# Substitutions in a helical minibinder against D-glucuronyl C5-epimerase

A phenylalanine on a helix marks the middle of this site on D-glucuronyl C5-epimerase from Bacillales, surrounded by other helices and short loops. All structures and outcomes described here are computational predictions, not experimental measurements.

Target sequence: MRVVPLFQKTVAEGGVRAQFEGTYDFYEECPTTPSSFILNGFMFSLIGLYDLHTASNQEDAHHLFQSGMRTLKRMLPLYDLGNRTAYDLTHYTAASGGPNIAKWGYHITHIHLLEALNSIHQDDEFETTLHRWKGYLQGKSGGV

Starting binder: ERERRRERRRRRRRRRRRDDDDDDDDDEDDLAFLRDLIKKRKSEFDEIVEYFDKYDDKGGGNYEEVYNISSKIVKKMLKEMKNKIRKFVE

Predicted complex (target, then binder):
């Protein structure tokens, strides 16, 4: 299982693992300091870890997937802007001003990736989130 | 960056002939695999973004068509990732 060590190593150690709130593992698309928390790359990594687990039966890949799913559930509300999703969280981590609003192509990609993850591991919060994000494509605004 | 990756691969191959250095080769091959997946993913995302630019920002247009086209692109991308991972593990 050679890809697993890269997900276990921190950005400082040459891997992709970052921490949200000191306890939630995140797997970075573009390893930066401070962390950017790019959402599409994270969800791809989770699906990739699941596929790695099913192809290799390695328990470490499954544990990384489960840890990342816990993180995703914790962080999803932070990406919800009420009328679209954020591409990343740099407005929190880098004091960049306003949120980095995802282009519609990335927004709909967030929906499809979360649908794939929900089909692997059904979660009521994921379904509520998907309902809101699909509504944004139709011009709806989310509640508080 | 490409030149440095090539240099590290050459050094790894020489070290393999000396018996002691299996762990170093795994890290560079793993990085190359991940970078290939990221490059393919970015290409597919660019296709989705380009499609929406051409489809125009019509808001409440044909939601079903936009959703179905983007779903097809993402499902293809996920299937290709799954296949690459399966081959990598073999």
């Amino acid at each position: 299982m050679r890809v697993v060590p890269l997900f276990q190593k921190t950005v400082a150690e040459g891997g992709v693992r970052a921490q949200f709130e000191g306890t939630y593992d995140f797997y970075e698309e573009c390893p930066t300091t401070p962390s950017s928390f790019i959402l599409n790359g994270f969800m791809f990594s989770l699906i990739g870890l699941y596929d790695l687990h099913t192809a290799s039966n390695q328990e470490d890949a499954h544990h990384l997937f489960q840890s990342g799913m816990r993180t995703l559930k914790r962080m999803l509300p932070l990406y919800d802007l009420g009328n679209r999703t954020a591409y990343d969280l740099t407005h929190y981590t880098a004091a960049s001003g306003g949120p980095n609003i995802a282009k519609w192509g990335y927004h709909i990609t967030h929906i499809h990736l979360l649908e794939a993850l929900n089909s692997i591991h059904q979660d009521d919060e994921f379904e509520t989130t998907l309902h809101r994000w699909k509504g944004y494509l139709q011009g709806k605004s989310g509640g508080v | 960056e490409r030149e440095r990756r090539r240099e590290r691969r050459r050094r790894r191959r020489r070290r393999r002939r000396r018996d002691d250095d299996d762990d170093d080769d795994d890290d560079e091959d793993d990085l190359a695999f991940l970078r290939d997946l990221i490059k393919k993913r970015k290409s597919e995302f660019d296709e989705i973004v380009e499609y929406f630019d051409k489809y125009d920002d019509k808001g409440g247009g044909n939601y079903e068509e936009v959703y179905n086209i983007s779903s097809k692109i993402v499902k293809k991308m996920l299937k290709e990732m799954k296949n690459k991972i399966r081959k990598f593990v073999e």

The phenylalanine is the target's Phe44. The 90-residue binder lays two helices across the site, and each round tests several substitutions together on the current lead, the best design so far.

## The center of the site and its flanks

Round 1 introduces E28A, I38V, F45H and S71K, and the design ranks higher. Binder His45 trades the phenylalanine's contact with target Phe44 for Tyr106 and adds a hydrogen bond to Thr109, plausibly suiting this partly polar spot. As the binder repositions, its Val38 reaches target Glu29 and its Lys71 rests against target His112. All four substitutions carry forward.

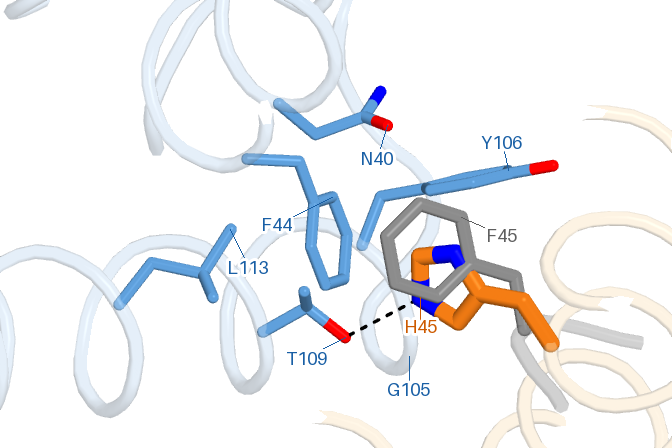
F45H near target Phe44, Tyr106 and Thr109, with the old side chain gray, the new one orange and target residues blue. Only one of the repeated predictions is pictured each time, with dashes for its possible hydrogen bonds; some don't hold up in repeat predictions, and the text doesn't count them.

In round 2, R41N, D53G and Y67L are disfavored by the calculation. Binder Asn41 loses arginine's salt bridge to target Glu29 and only grazes Phe44, while Gly53 gives up target Lys103. Binder Leu67 exchanges target His112, Glu115 and Lys134 for Leu137. These scattered losses may add up.

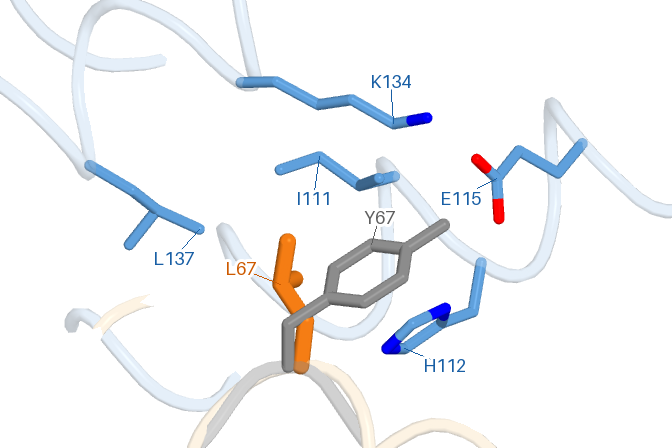
Y67L among target His112, Glu115, Lys134 and Leu137.

## The target's N-terminal segment

D27P, L34M and F52L rank lower in round 3. Binder Pro27 cannot keep aspartate's salt bridge to target Lys9, Met34 loses target Leu6, and Leu52 leaves target Ile108. The binder also moves, obscuring the cause.

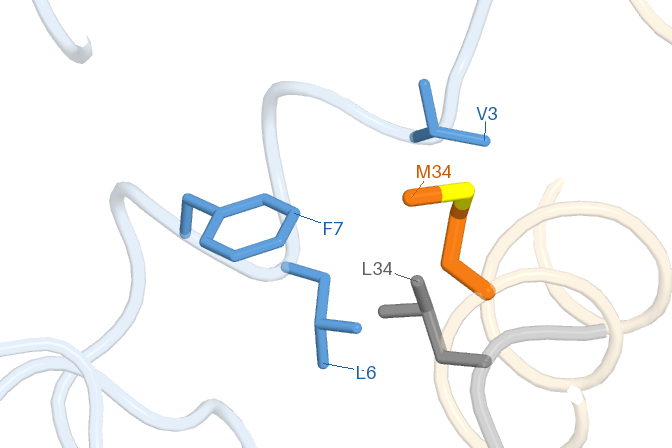
L34M beside target Val3, Leu6 and Phe7.

Round 4's D27A, D30Q and A32N are favored by the calculation. The binder settles differently: positions 27 and 30 give up salt bridges to target Lys9 and Arg2, and both hydrogen-bond to target Gln58, Ala27 through backbone. Binder Gln30 also meets target Leu52, and Asn32 bonds to the backbone of target Leu6. Neutral side chains appear to suit this arrangement, and the design becomes the current lead.

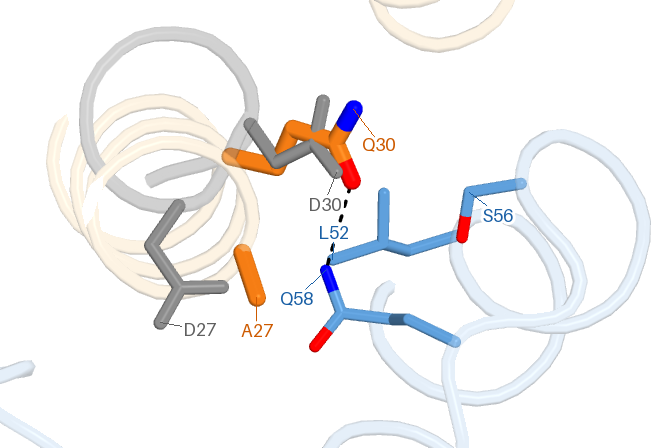
D30Q and D27A near target Leu52, Ser56 and Gln58, with the old binder overlaid on the new pose.

Round 5 tests L34V, R41I and D56F, and the result ranks higher. Binder Val34 keeps target Phe7, Gly48 and Leu52 but releases Leu49. Binder Ile41 retains target Phe44 without arginine's polar bonds, and Phe56 lies against target Trp104, where aspartate made a hydrogen bond. Matching nonpolar side chains to these aromatic rings may explain the gain. All three join the current lead.

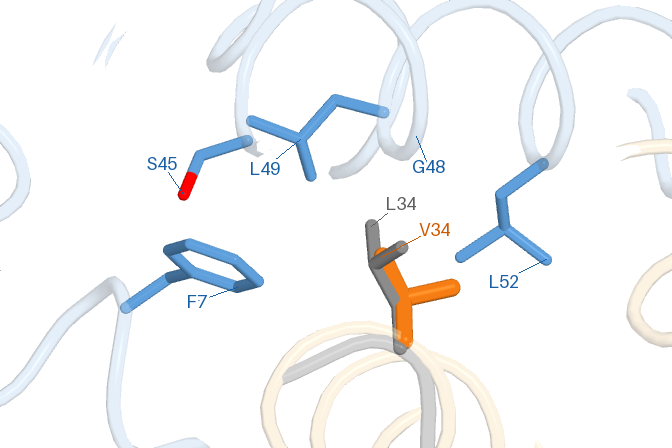
L34V among target Phe7, Gly48, Leu49 and Leu52.

R35V, D53N and Y63L leave the ranking essentially unchanged in round 6, so the current lead stays. Binder Val35 keeps target Leu6 and Phe7 but loses arginine's bonds to the Glu28 and Glu29 backbone. Binder Asn53 swaps a salt bridge with target Lys103 for a backbone bond to Gly105, and Leu63 touches target Trp104 without tyrosine's hydrogen bond. The lost polar links seem dispensable or compensated.

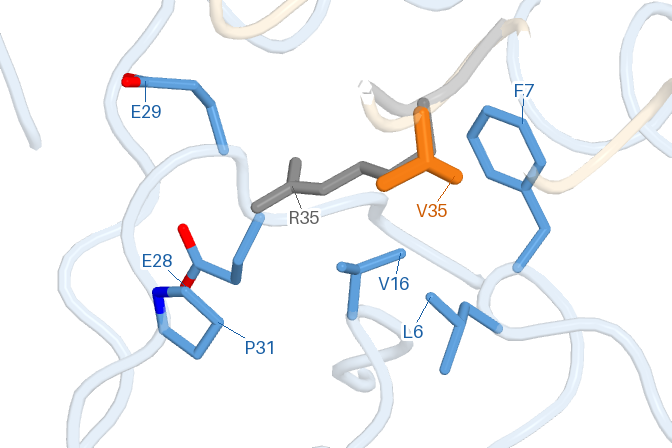
R35V near target Leu6, Phe7, Glu28 and Glu29.

## Around target Leu52 and Gln58

Round 7, with Q30E, K71E and V89L, is neither favored nor disfavored. Binder Glu30 preserves the bond to target Gln58. Binder Leu89 additionally reaches target Leu52, while Glu71 brings negative charge near target Glu115, effects that could cancel.

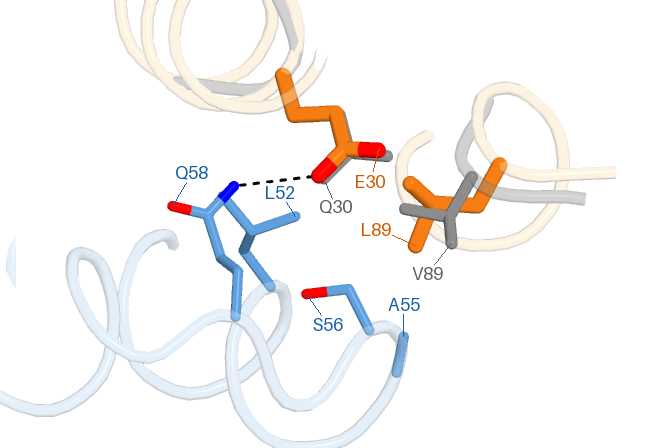
V89L and Q30E near target Leu52, Ala55, Ser56 and Gln58.

L31F, N32D, R35E and M81D are disfavored in round 8. Binder Phe31 broadens leucine's contacts, but Asp32 and Glu35 lose their hydrogen bonds to the target backbone. Binder Asp81 abandons target Ile47 and Gly48, a nonpolar patch that probably suits a carboxylate poorly.

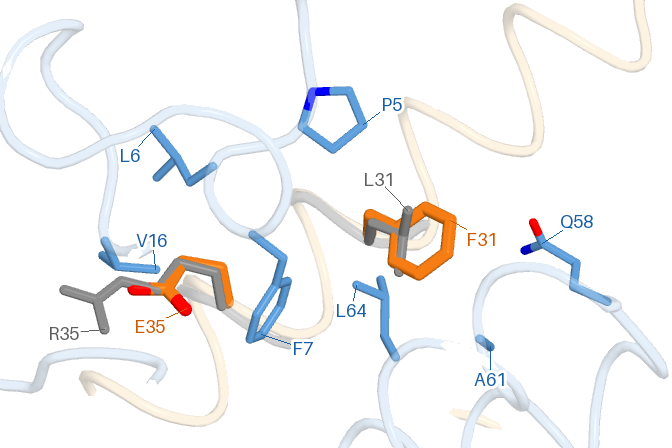
L31F and R35E near target Pro5, Leu6, Phe7 and Leu64.

With Q30M, H45F and L78Q, round 9 ranks far lower. Binder Met30 spreads over more target surface but forfeits the Gln58 hydrogen bond. Binder Phe45 loses target Phe44 and the bond to Thr109, and Gln78 withdraws from target Phe44 and Leu113. The phenylalanine result agrees with round 1, although neither round isolates it.

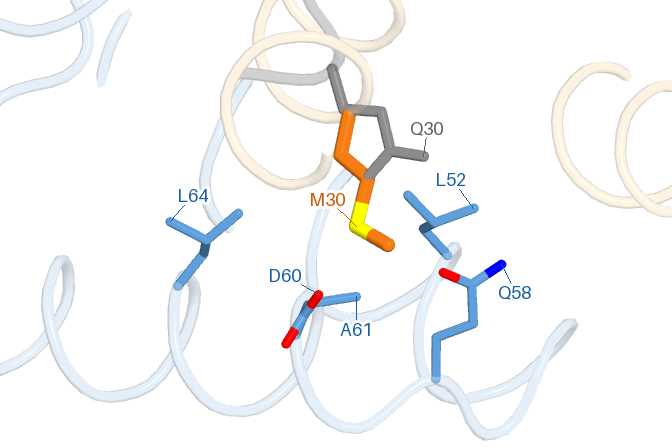
Q30M near target Leu52, Gln58 and Leu64, with the old binder overlaid on the new pose.

## Around target Phe44 and Glu29

Round 10 brings D25S, D46Q and L78N, with no appreciable change in rank. Binder Ser25 gives up only a marginal contact. Binder Gln46 loses the bond to target Tyr106 but removes a negative charge near Glu29, and Asn78 keeps only target Ile47. A polar residue at 78 is therefore unlikely to explain round 9 by itself.

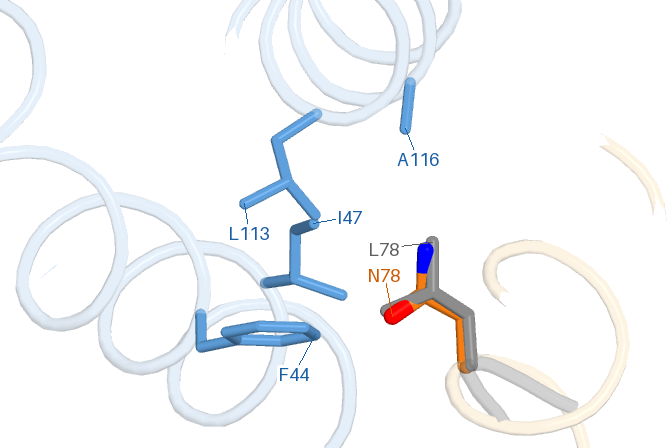
L78N near target Phe44, Ile47 and Leu113.

A28F, Q30F, V34I and K42R are disfavored by the calculation in round 11. Binder Arg42 keeps the salt bridge to target Glu29 but loses lysine's bond to Tyr87. Binder Phe30 lacks the bond to target Gln58, Ile34 moves from target Phe7, Gly48 and Leu52 to Ser45, and Leu31 loses target Pro5 and Leu52. The added bulk may be displacing the helix.

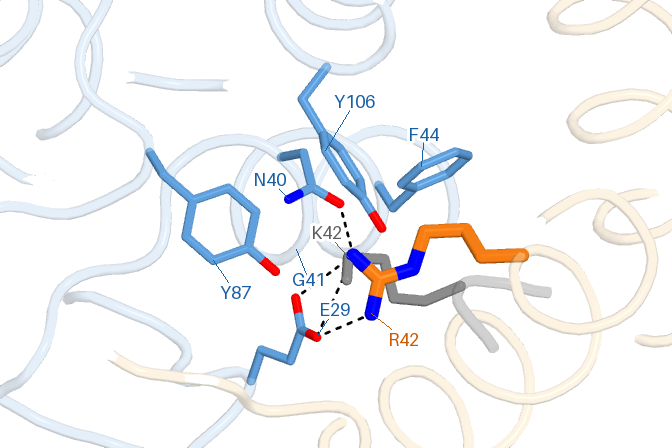
K42R near target Glu29, Asn40, Phe44 and Tyr87.

## The target helix bearing His112

Round 12 combines R35K, Y67F and I85F and ranks lower. Binder Phe67 reproduces tyrosine's contacts with target Ile108, Ile111, His112 and Leu137. Binder Lys35 loses the bond to the target Glu29 backbone, and Phe85 loses target Leu52, perhaps because a ring fits poorly beside Gly48.

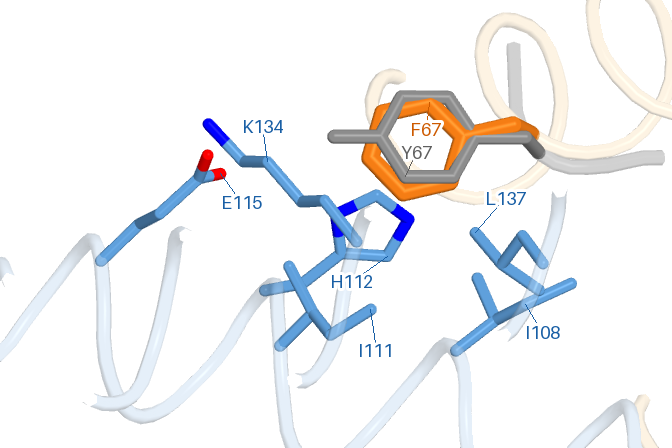
Y67F among target Ile108, Ile111, His112 and Leu137.

Q30E, V49I and Y67F also rank lower, in round 13. Binder Ile49 and Phe67 keep their predecessors' partners. Binder Glu30 now sits near the similarly charged target Asp60, but that substitution was tolerated in round 7, so the contacts give no firm explanation.

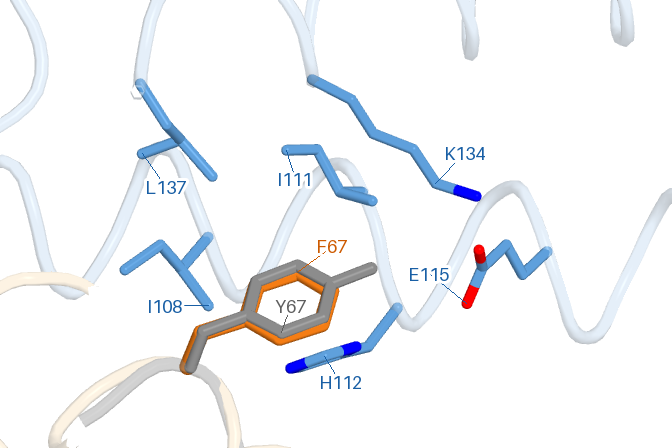
Y67F near target Ile108, His112 and Leu137.

## The patch beside target Asp51

In round 14, N32A, M81Q, K82E and I85V rank level with the current lead. Binder Gln81 replaces contact with target Ile47 and Gly48 by a hydrogen bond to Asp51, which may offset Ala32 losing its bond to target Leu6. Binder Glu82 still touches target Asp51, and the smaller Val85 keeps Asp51 and Leu52.

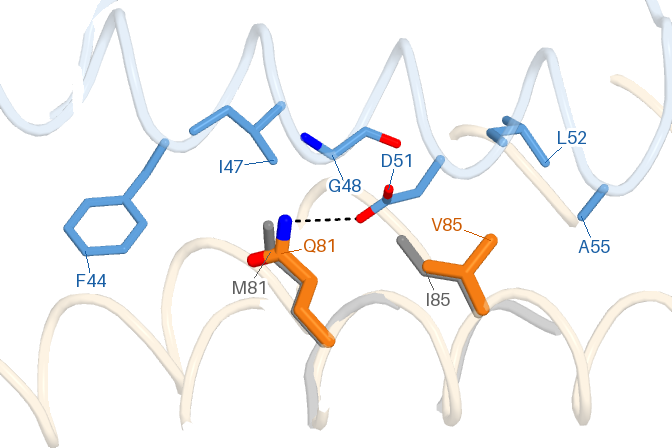
I85V and M81Q near target Ile47, Gly48, Asp51 and Leu52.

Round 15's A28K, I41M, D53P and I85M are strongly disfavored. Binder Met85 keeps isoleucine's partners, but Met41 loses target Phe44 and Lys28 approaches the positive target Arg2. Binder Pro53 loses the salt bridge to target Lys103 and may also distort its helix, since proline lacks a backbone hydrogen-bond donor.

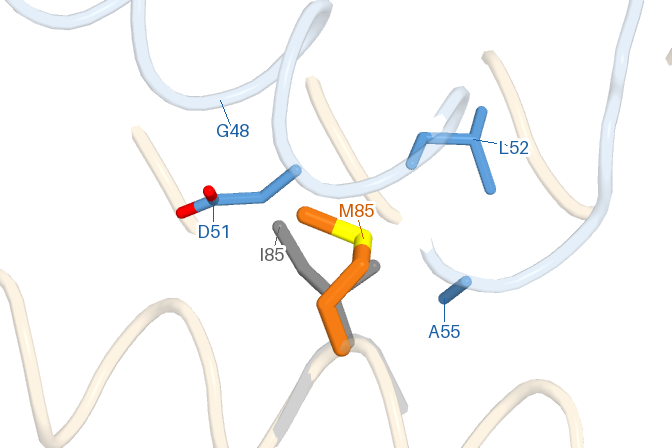
I85M beside target Gly48, Asp51 and Leu52.

A27V, A28E, M81L and K82R make little difference in round 16. Binder Leu81 covers the same target residues as methionine, and Arg82 gains a salt bridge to target Asp51. Binder Val27 touches target Gln58 without the backbone bond, and Glu28 adds target Val3. The new salt bridge brings no net predicted benefit in this combination.

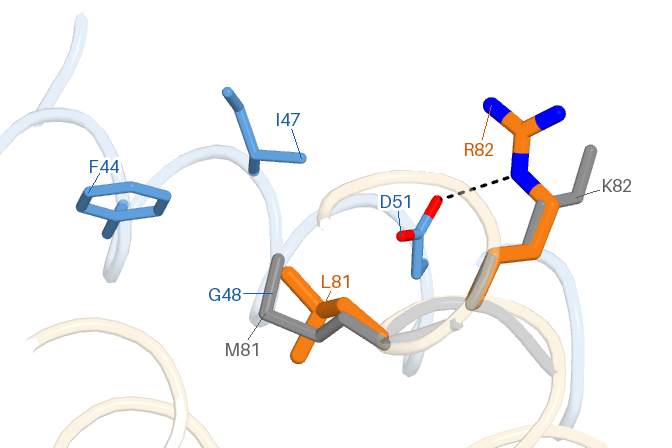
M81L and K82R near target Ile47, Gly48 and Asp51.

## The two ends of the interface

Round 17 tests R35A, F52L and Y67D, and the rank holds roughly steady. Binder Ala35 retains target Leu6 and Phe7, and position 52 has no lasting partner before or after. Binder Asp67 replaces tyrosine's broad nonpolar contact with a hydrogen bond to target His112. The ring thus appears replaceable, despite the lower ranks of designs carrying leucine or phenylalanine there.

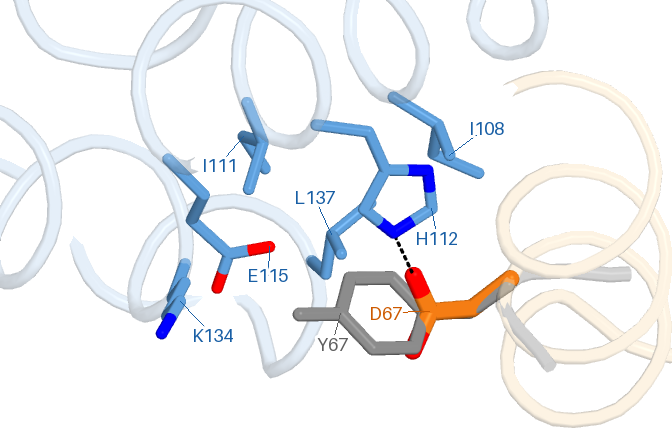
Y67D near target Ile108, His112 and Leu137.

A27P, L31F and R86K barely move the ranking in round 18. Binder Pro27 loses the backbone bond to target Gln58, Phe31 adds target Leu49 and Asp60, and position 86 remains peripheral. The pocket apparently accepts phenylalanine, which points toward the acidic substitutions as the problem in round 8.

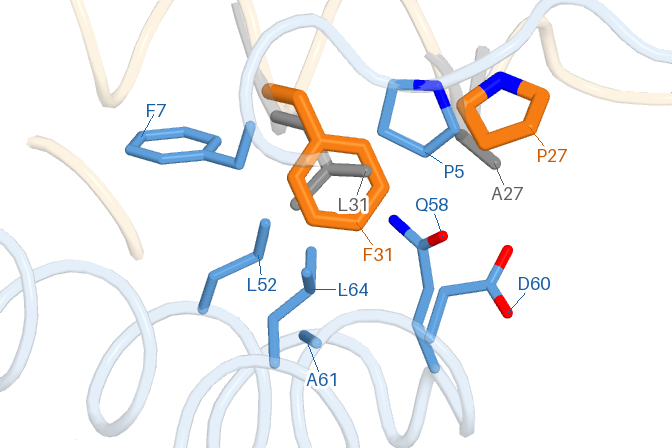
L31F and A27P near target Phe7, Leu52, Gln58 and Leu64.

Round 19, with N32S, V34T and K82E, yields a comparable rank. Binder Ser32 loses the bond to target Leu6, and Glu82 faces the similarly charged target Asp51. Binder Thr34 loses target Leu52 but keeps Phe7 and Gly48, suggesting that valine's compact shape matters more than a wholly nonpolar surface.

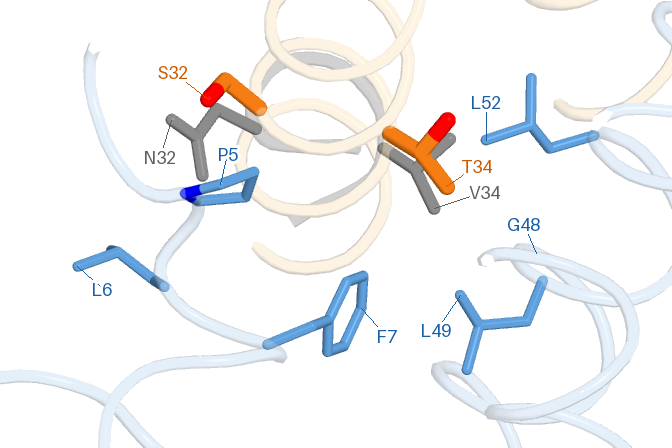
V34T and N32S near target Pro5, Leu6, Phe7 and Gly48.

## What the target favors

The best design comes from round 5 and carries the substitutions of rounds 1, 4 and 5. It ranks far higher than the starting binder, with a confidently predicted interface.

Final binder: ERERRRERRRRRRRRRRRDDDDDDDDAADQLNFVRDLVKKIKSEHDEIVEYFDKYFDKGGGNYEEVYNISKKIVKKMLKEMKNKIRKFVE

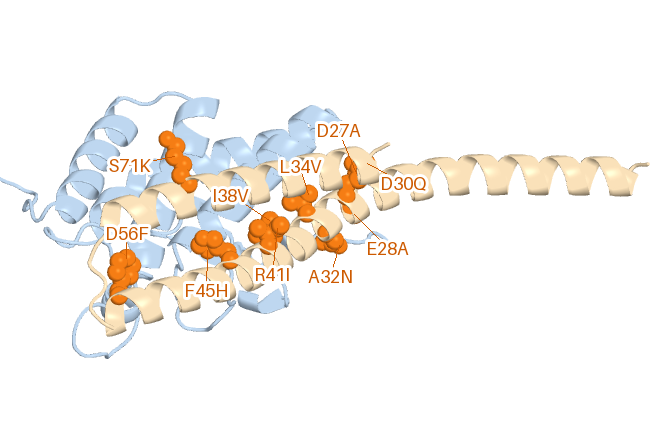
The final complex, with the target pale blue, the binder pale orange and side chains that differ from the start as orange spheres.

Because substitutions always come in groups, preferences at single positions are inferences. On the binder's first helix, the predictions favor glutamine at 30 to bond with target Gln58, a large nonpolar residue at 31 between target Phe7, Leu52 and Leu64, and a compact branched residue at 34 against target Gly48. Around target Phe44 they favor binder Ile41, Lys42 paired with target Glu29, and His45 bonded to target Thr109. Binder Phe56 covers target Trp104.

On the second helix, the favored design places Tyr67, Lys71 and Val74 against target His112, and runs Leu78, Met81, Ile85 and Val89 along the target surface from Phe44 to Ser56. Positions 67, 78 and 81 accept certain polar replacements, and 82 accepts either charge.

The predictions caution against large nonpolar residues at binder position 30, side chains larger than valine at 34, asparagine or methionine at 41, phenylalanine at 45, glycine or proline at 53, aspartate at 81, and phenylalanine or methionine at 85.